The starting design was a helical minibinder of 73 residues, modelled against the UPF0342 protein GX968_05355 from Tissierellia, with its second helix supplying most of the interface. Every structure and outcome described here was computed, and none was measured.

Target sequence: MNNVYDLAHQLARAIKDSDEYKSFMERKDALEENERNKEMVEDFQEQILQLQIDYMSGKDIDEEEIEKIGKLEEVLTLNPIINSYFQAELRFSQMIQDINGIIGEAIDIE

Starting design: SPEAERIIREVSAALEQPPPDHPPLPMFWQIFVRLYMQLRQAQRAGDEAGIRRAIDELYGLKADLEEIIRLSQ

Backbone model:
Amino acid sequence: MNNVYDLAHQLARAIKDSDEYKSFMERKDALEENERNKEMVEDFQEQILQLQIDYMSGKDIDEEEIEKIGKLEEVLTLNPIINSYFQAELRFSQMIQDINGIIGEAIDIE
Amino acid sequence: SPEAERIIREVSAALEQPPPDHPPLPMFWQIFVRLYMQLRQAQRAGDEAGIRRAIDELYGLKADLEEIIRLSQ
């Protein structure tokens, strides 16, 4: 059966079977084995979220805040476990975005 | 570089449009912060190849954001 929902479930399974998803989950597990590494990444992610919220609330770009967060990321990525996690997260996010792009292009009415 | 400042503004404007909870928007902010730092470091070092790479990646990020915005409408 090739109805839309059956294909969506097949896509979800293919995503979970992908090297990108498996690597992301493995690196996440490795990150979380060390509570300090987990907390540092969570703190960094909270700062990214706050930057997004501040900017969406109408604040101008604060270059000093961007540089502060960027320097934090540079320090965090000196840790190979954290660096590997960030790289895997980016690869997985890019795959999801590519999939969204394929769907968006296919249904775009121009 | 006028081009560098222009693309920073364009990516910033694109980041304003998606709602904060639109996946994978937090990752786009992280990518933007990384590219911003790469660009400024290349500028301070006079690294013309690094400047070009950072600008090209910022164009790529803008295109990705525009696709996400289109899908969210």

Along that helix, Trp29 lay against target Leu51, Gln52 and Tyr55, and Val33 against target Ile66 and Ile69, while the stretch from Tyr36 to Gln41 faced target Glu63, Glu67 and Glu74. The first helix reached target Tyr55, and the third ran past target Gln97 and Gly104. Each round applied one or two swaps to the template, the best design up to that point.

Round 1 combined E16R and Y36F, and the variant was predicted to bind more tightly. Like the glutamate before it, Arg16 rested on target Tyr55 and hydrogen-bonded to it, but it also bonded to the backbone of target Tyr55 and Lys59. Phe36 gave up a hydrogen bond to target Glu63, stayed against Glu63 and Ile66, and added contact with Glu67. The gain could not be assigned to either swap alone, and both entered the template.

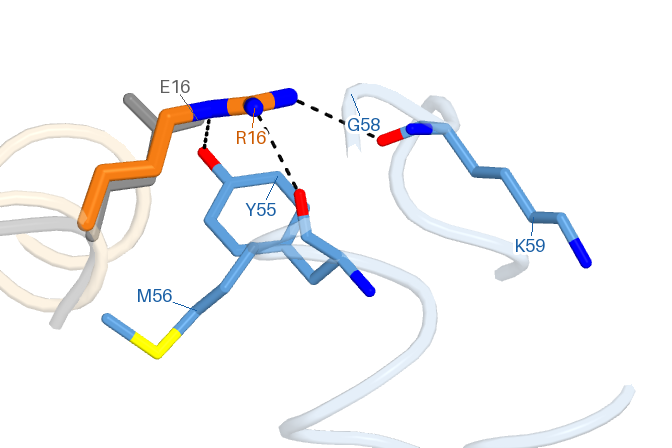
E16R beside target Tyr55 and Lys59, with the old side chain in gray, the new one in orange and target residues in blue. Throughout, dashed lines are the polar contacts of just the one model drawn; the discussion ignores those that don't recur across predictions.

In round 2, Q41K left predicted binding essentially unchanged. A hydrogen bond to target Glu74 became a salt bridge, while binder Met37 lost contact with target Lys71. One polar link apparently stood in for another, and Gln41 was retained.

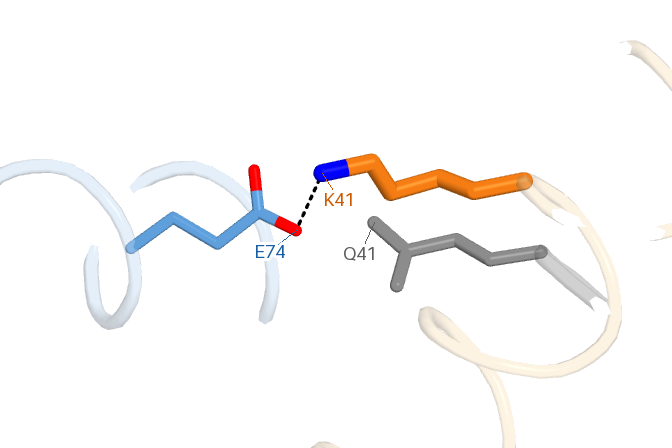
Q41K next to target Glu74.

Round 3 introduced V33M, which was predicted to destabilize the complex severely. Val33 had been nestled among target Ile48, Ile66 and Ile69. The variant could not be placed reliably on the target, so its contacts were unknown, but methionine was plausibly too long for this hydrophobic pocket.

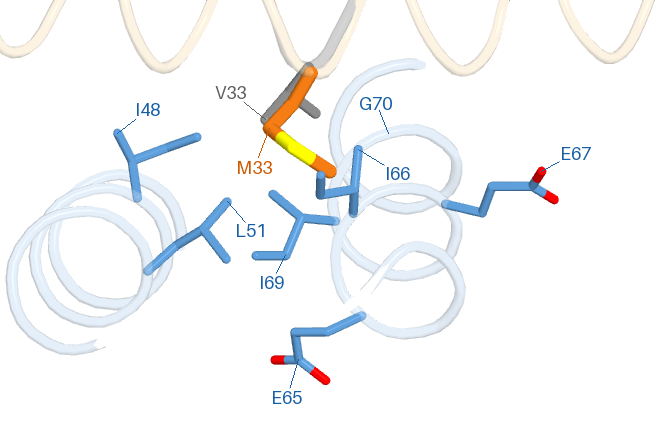
V33M overlaid on the template's pose, among target Ile48, Leu51, Ile66 and Ile69.

M27Y and V33L, paired in round 4, underperformed by a wide margin in silico. In the template, Met27 touched target Ser93 and Val33 sat in its isoleucine pocket; the variant yielded no trustworthy binding arrangement. Crowding at binder position 33 would agree with the previous round, although the bulky Tyr27 could also have been responsible.

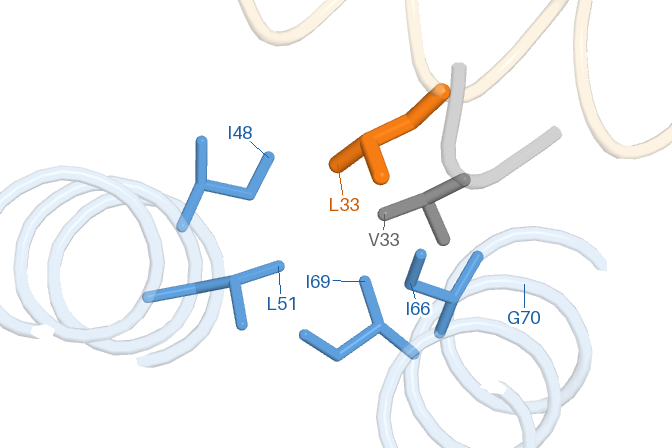
V33L among target Ile48, Ile66 and Ile69.

Round 5 tested R16D, which was predicted to diminish binding. Asp16 still touched target Tyr55 but made none of arginine's hydrogen bonds to Tyr55 and Lys59, and binder Phe28 parted from target Gln97. A short, acidic side chain cannot donate hydrogen bonds to backbone carbonyls and probably suited this site poorly.

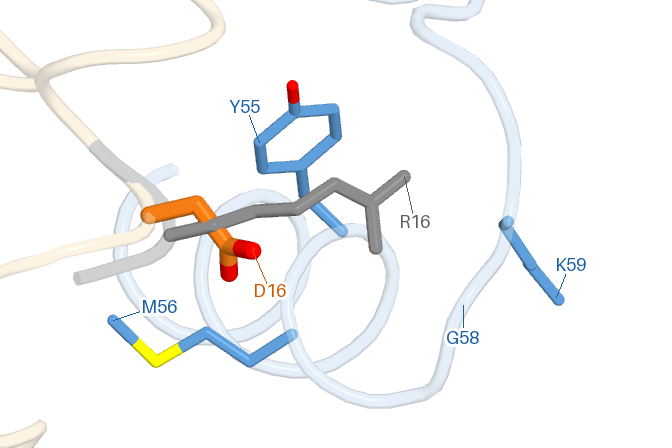
R16D near target Tyr55, Gly58 and Lys59.

The swap in round 6, M37Y, was computed to be favorable. Tyr37 preserved methionine's contacts with target Glu67, Gly70 and Lys71 and extended to Glu74, forming a hydrogen bond there. Glycine leaves a shallow hollow on a helix, which the flat ring likely covered well. Elsewhere, binder Gln30 gained a hydrogen bond to target Glu73, while binder Gln41 lost its bond to target Glu74 and binder Arg16 its bond to the target Tyr55 side chain. Tyr37 was carried forward.

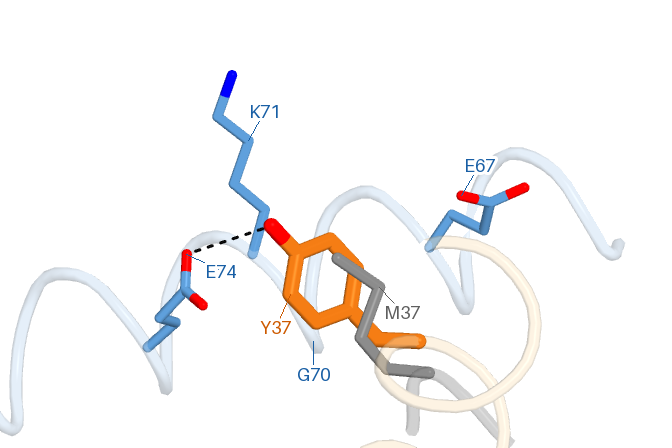
M37Y alongside target Glu67, Gly70, Lys71 and Glu74.

With F32V and R40M in round 7, the design was predicted to bind more weakly. Phe32 had only grazed target Ile61 and Ile66, and Val32 found no lasting partner. Met40 lay against target Glu63 and Ile66 but could not reproduce arginine's salt bridge to Glu63. Binder Leu25 and Phe36 also lost contacts, and a new salt bridge from binder Arg16 to target Asp60 evidently did not compensate. Either swap could have caused the decline.

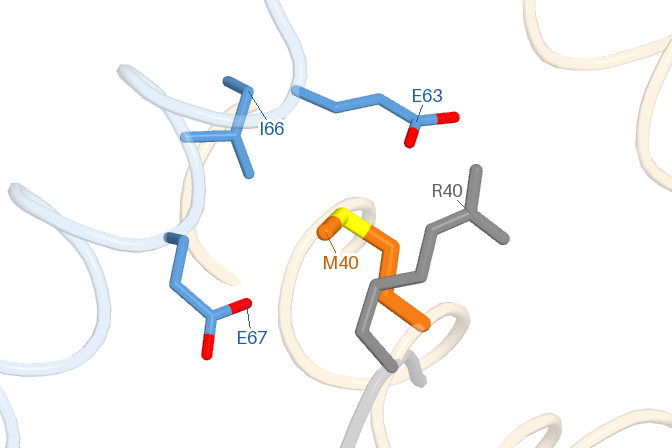
R40M facing target Glu63, Ile66 and Glu67.

Round 8 joined Q30K to F36Y and performed on a par with the template in silico. Lys30 stayed on target Phe44, reached Ile48, and exchanged a hydrogen bond to Glu73 for a salt bridge to Glu89. Tyr36 regained its hydrogen bond to target Glu63, while binder Arg40 lost its salt bridge to that residue. The gains and losses may have cancelled, and neither swap was kept.

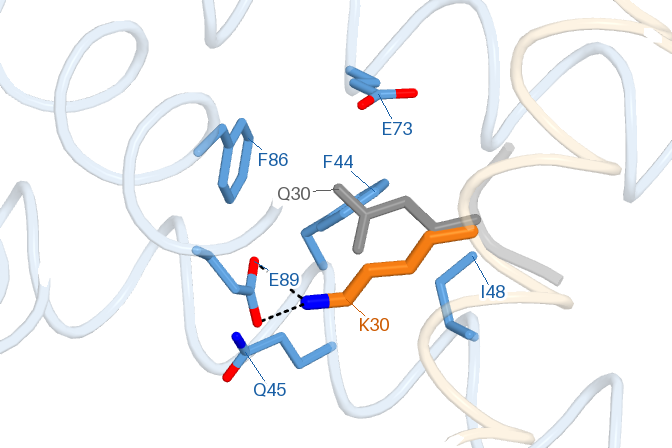
Q30K with target Phe44, Ile48, Glu73 and Glu89.

In round 9, R16M with I68F was computed to be roughly neutral. Met16 lacked arginine's backbone hydrogen bonds but lay against target Tyr55 and Ile61, and Phe68 only brushed target Gln97, where isoleucine had rested. Nonpolar contact by a long, flexible chain may have made up for the lost bonds, though the pairing left this uncertain. The template was unchanged.

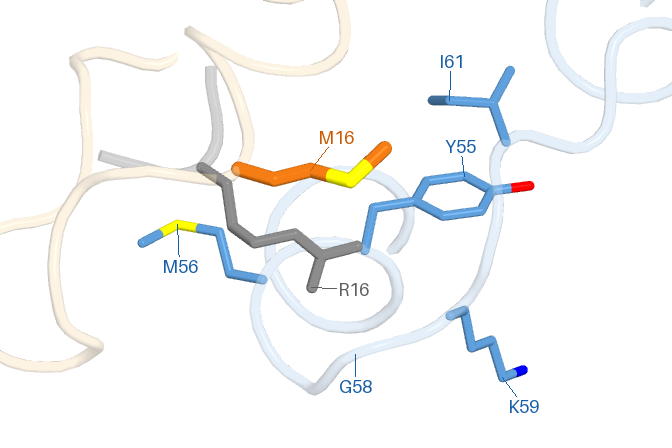
R16M near target Tyr55, Lys59 and Ile61.

F32W, in round 10, was predicted neither to boost nor to diminish binding. The larger ring settled against target Ile66, which phenylalanine had scarcely reached. The site seemed to have room for extra bulk without rewarding it, and Phe32 stayed.

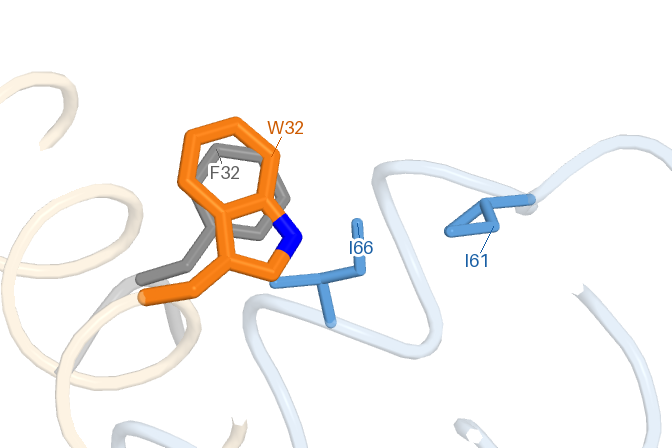
F32W beside target Ile61 and Ile66.

Round 11 reversed a charge with R44E, and the variant roughly matched the template in silico. Arg44 had formed a salt bridge with target Glu67, whereas Glu44 made no persistent contact. The bridge from binder Arg70 to target Glu105 also disappeared. Such ion pairs may have contributed little because water competes for exposed charges. The swap was not adopted.

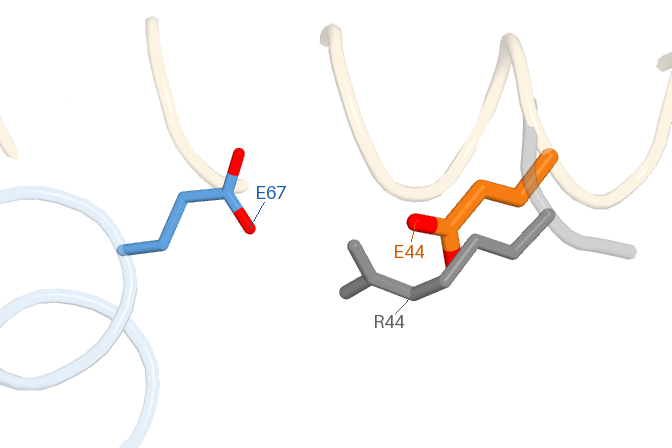
R44E opposite target Glu67.

In round 12, L15E was computed to be strongly unfavorable. Leu15 had made only glancing contact with target Tyr55 and Met56, yet the variant had no dependable placement on the target. Those contacts did not explain so large an effect; one possibility was that the charge disturbed nonpolar packing within the binder.

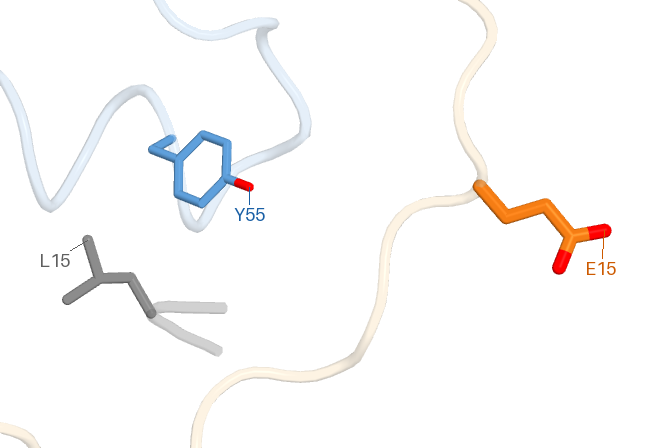
L15E superimposed on the template's pose, near target Tyr55.

Round 13 brought Q30R, with no appreciable change in predicted binding. Glutamine had touched target Phe44 and hydrogen-bonded to Glu73. Arg30 spread across target Phe44, Ile48, Phe86 and Leu90, bonded to the Phe86 backbone and paired with Glu89, while binder Arg70 lost its salt bridge to target Asp108. The cost of partly burying a charge may have offset the wider contact, and Gln30 remained.

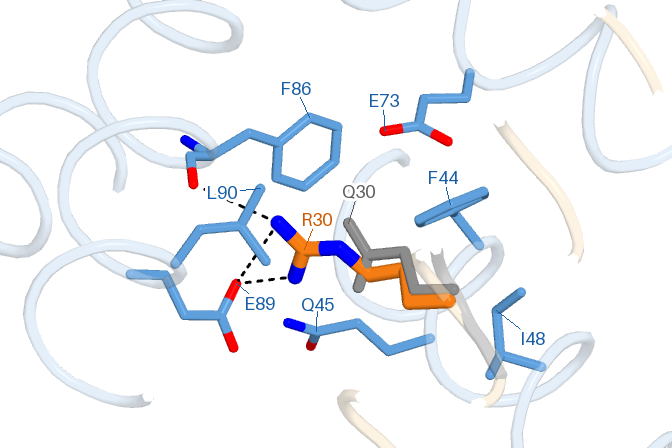
Q30R among target Phe44, Ile48, Phe86, Glu89 and Leu90.

Y37N followed in round 14 and was predicted to diminish binding sharply. Asn37 hydrogen-bonded to the backbone of target Ile66 but gave up the ring's contacts with target Glu67, Gly70, Lys71 and Glu74. Since methionine had covered part of that surface and tyrosine more, coverage appeared to be what this position needed.

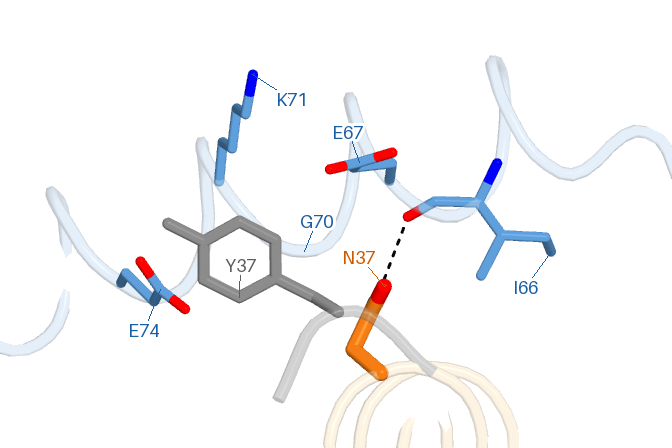
Y37N alongside target Ile66, Glu67, Gly70, Lys71 and Glu74.

Round 15 tested R16W, which underperformed in silico. Trp16 leaned on target Tyr55 and Met56 without arginine's backbone hydrogen bonds, and binder Trp29 lost contact with target Ile61. The rigid ring probably adapted to the neighboring target loop less readily than arginine or methionine.

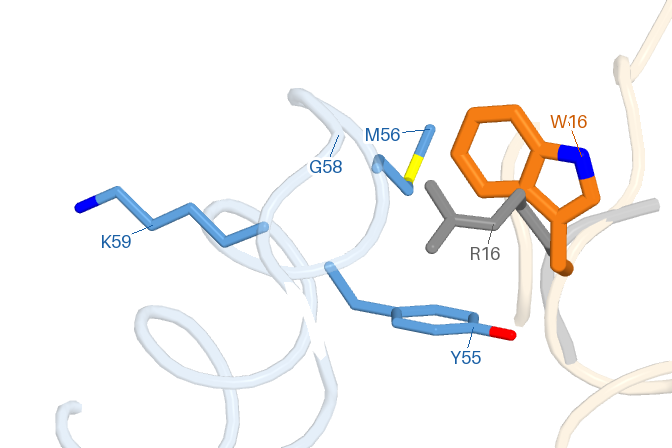
R16W beside target Tyr55, Met56 and Lys59.

In round 16, P24Q was predicted to stabilize the complex substantially. Proline had hardly reached target Gln97, whereas Gln24 lay against target Ile96 and hydrogen-bonded to Gln97 and Asn100. Amides both donate and accept hydrogen bonds, which likely made glutamine a good partner for them. Nearby, binder Met27 exchanged target Leu90 for Glu89, binder Asp64 replaced Ile68 against target Gln97, and binder Leu71 met target Asn100. This variant became the template.

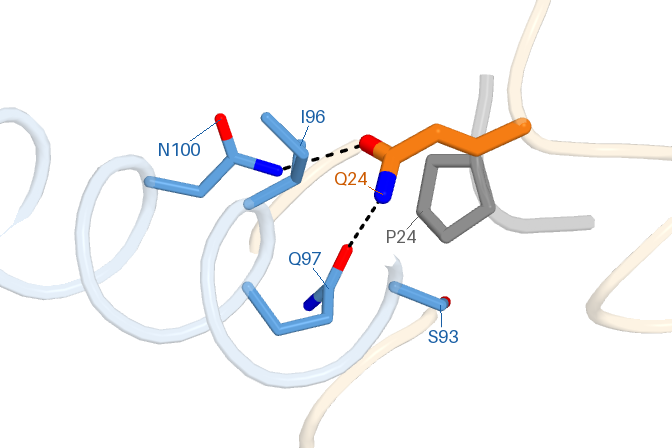
P24Q facing target Ile96, Gln97 and Asn100.

The L15V variant of round 17 was predicted to bind more weakly. Val15 made steadier contact with target Tyr55 than leucine had, and binder Arg34 gained a salt bridge to target Glu73, so the contacts did not account for the loss. Together with L15E, the result suggested that leucine supported the binder's own structure.

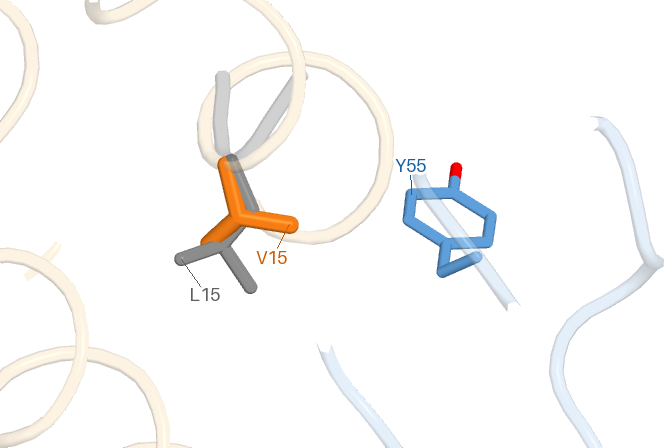
L15V next to target Tyr55.

Round 18 applied R16W to the template now carrying Gln24, and the swap was again computed to be unfavorable. As before, hydrogen bonds to the backbone of target Tyr55 and Lys59 were lost, leaving the ring against Tyr55 and Met56. The repeat pointed to a local penalty, and Arg16 was retained.

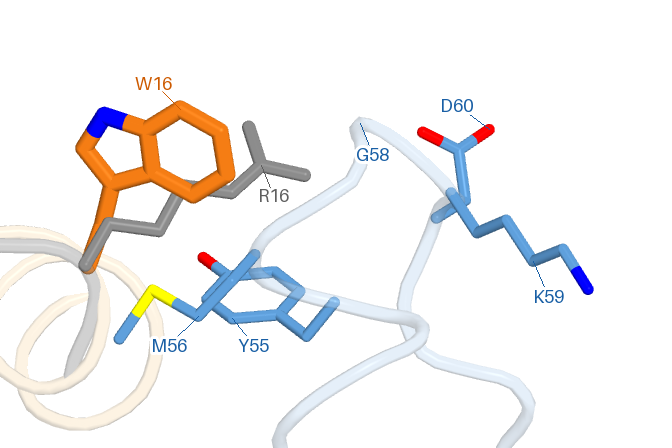
R16W with target Tyr55, Met56, Lys59 and Asp60.

The best design overall was the round 16 variant, which carried E16R, P24Q, Y36F and M37Y. It was predicted to bind far more tightly than the starting design, and its interface was modelled with confidence.

Final design: SPEAERIIREVSAALRQPPPDHPQLPMFWQIFVRLFYQLRQAQRAGDEAGIRRAIDELYGLKADLEEIIRLSQ

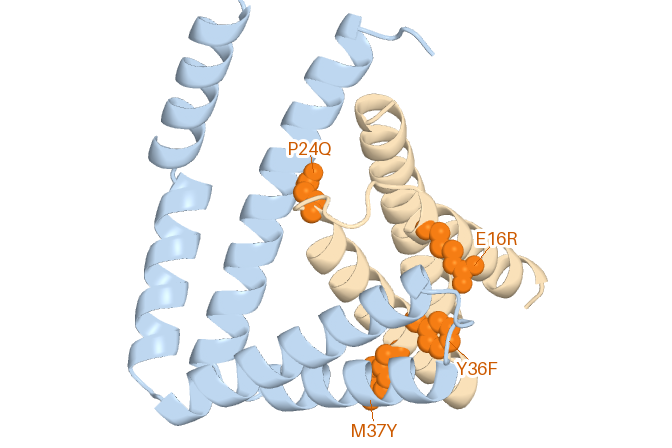
The whole final complex, with the target in pale blue, the binder in pale orange and the side chains that differ from the start as orange spheres.

Overall, the predictions favored a binder whose second helix set Trp29 against target Leu51, Gln52 and Tyr55 and a compact Val33 among target Ile48, Ile66 and Ile69, although Trp29 itself was never varied. The clearest preferences were for glutamine at binder position 24, bonding to target Gln97 and Asn100, and tyrosine at binder position 37, covering target Gly70 and reaching Glu74. At binder position 16 they favored a long, flexible side chain near target Tyr55, such as arginine, and at position 15 leucine. Binder positions 30, 41 and 44 tolerated the charged residues tried, and position 32 accepted a larger ring, all without predicted gain. The changes to avoid, by these predictions, were a longer side chain at binder position 33, a small polar one at 37, aspartate or tryptophan at 16, glutamate or valine at 15, and the joint loss of Phe32 and Arg40.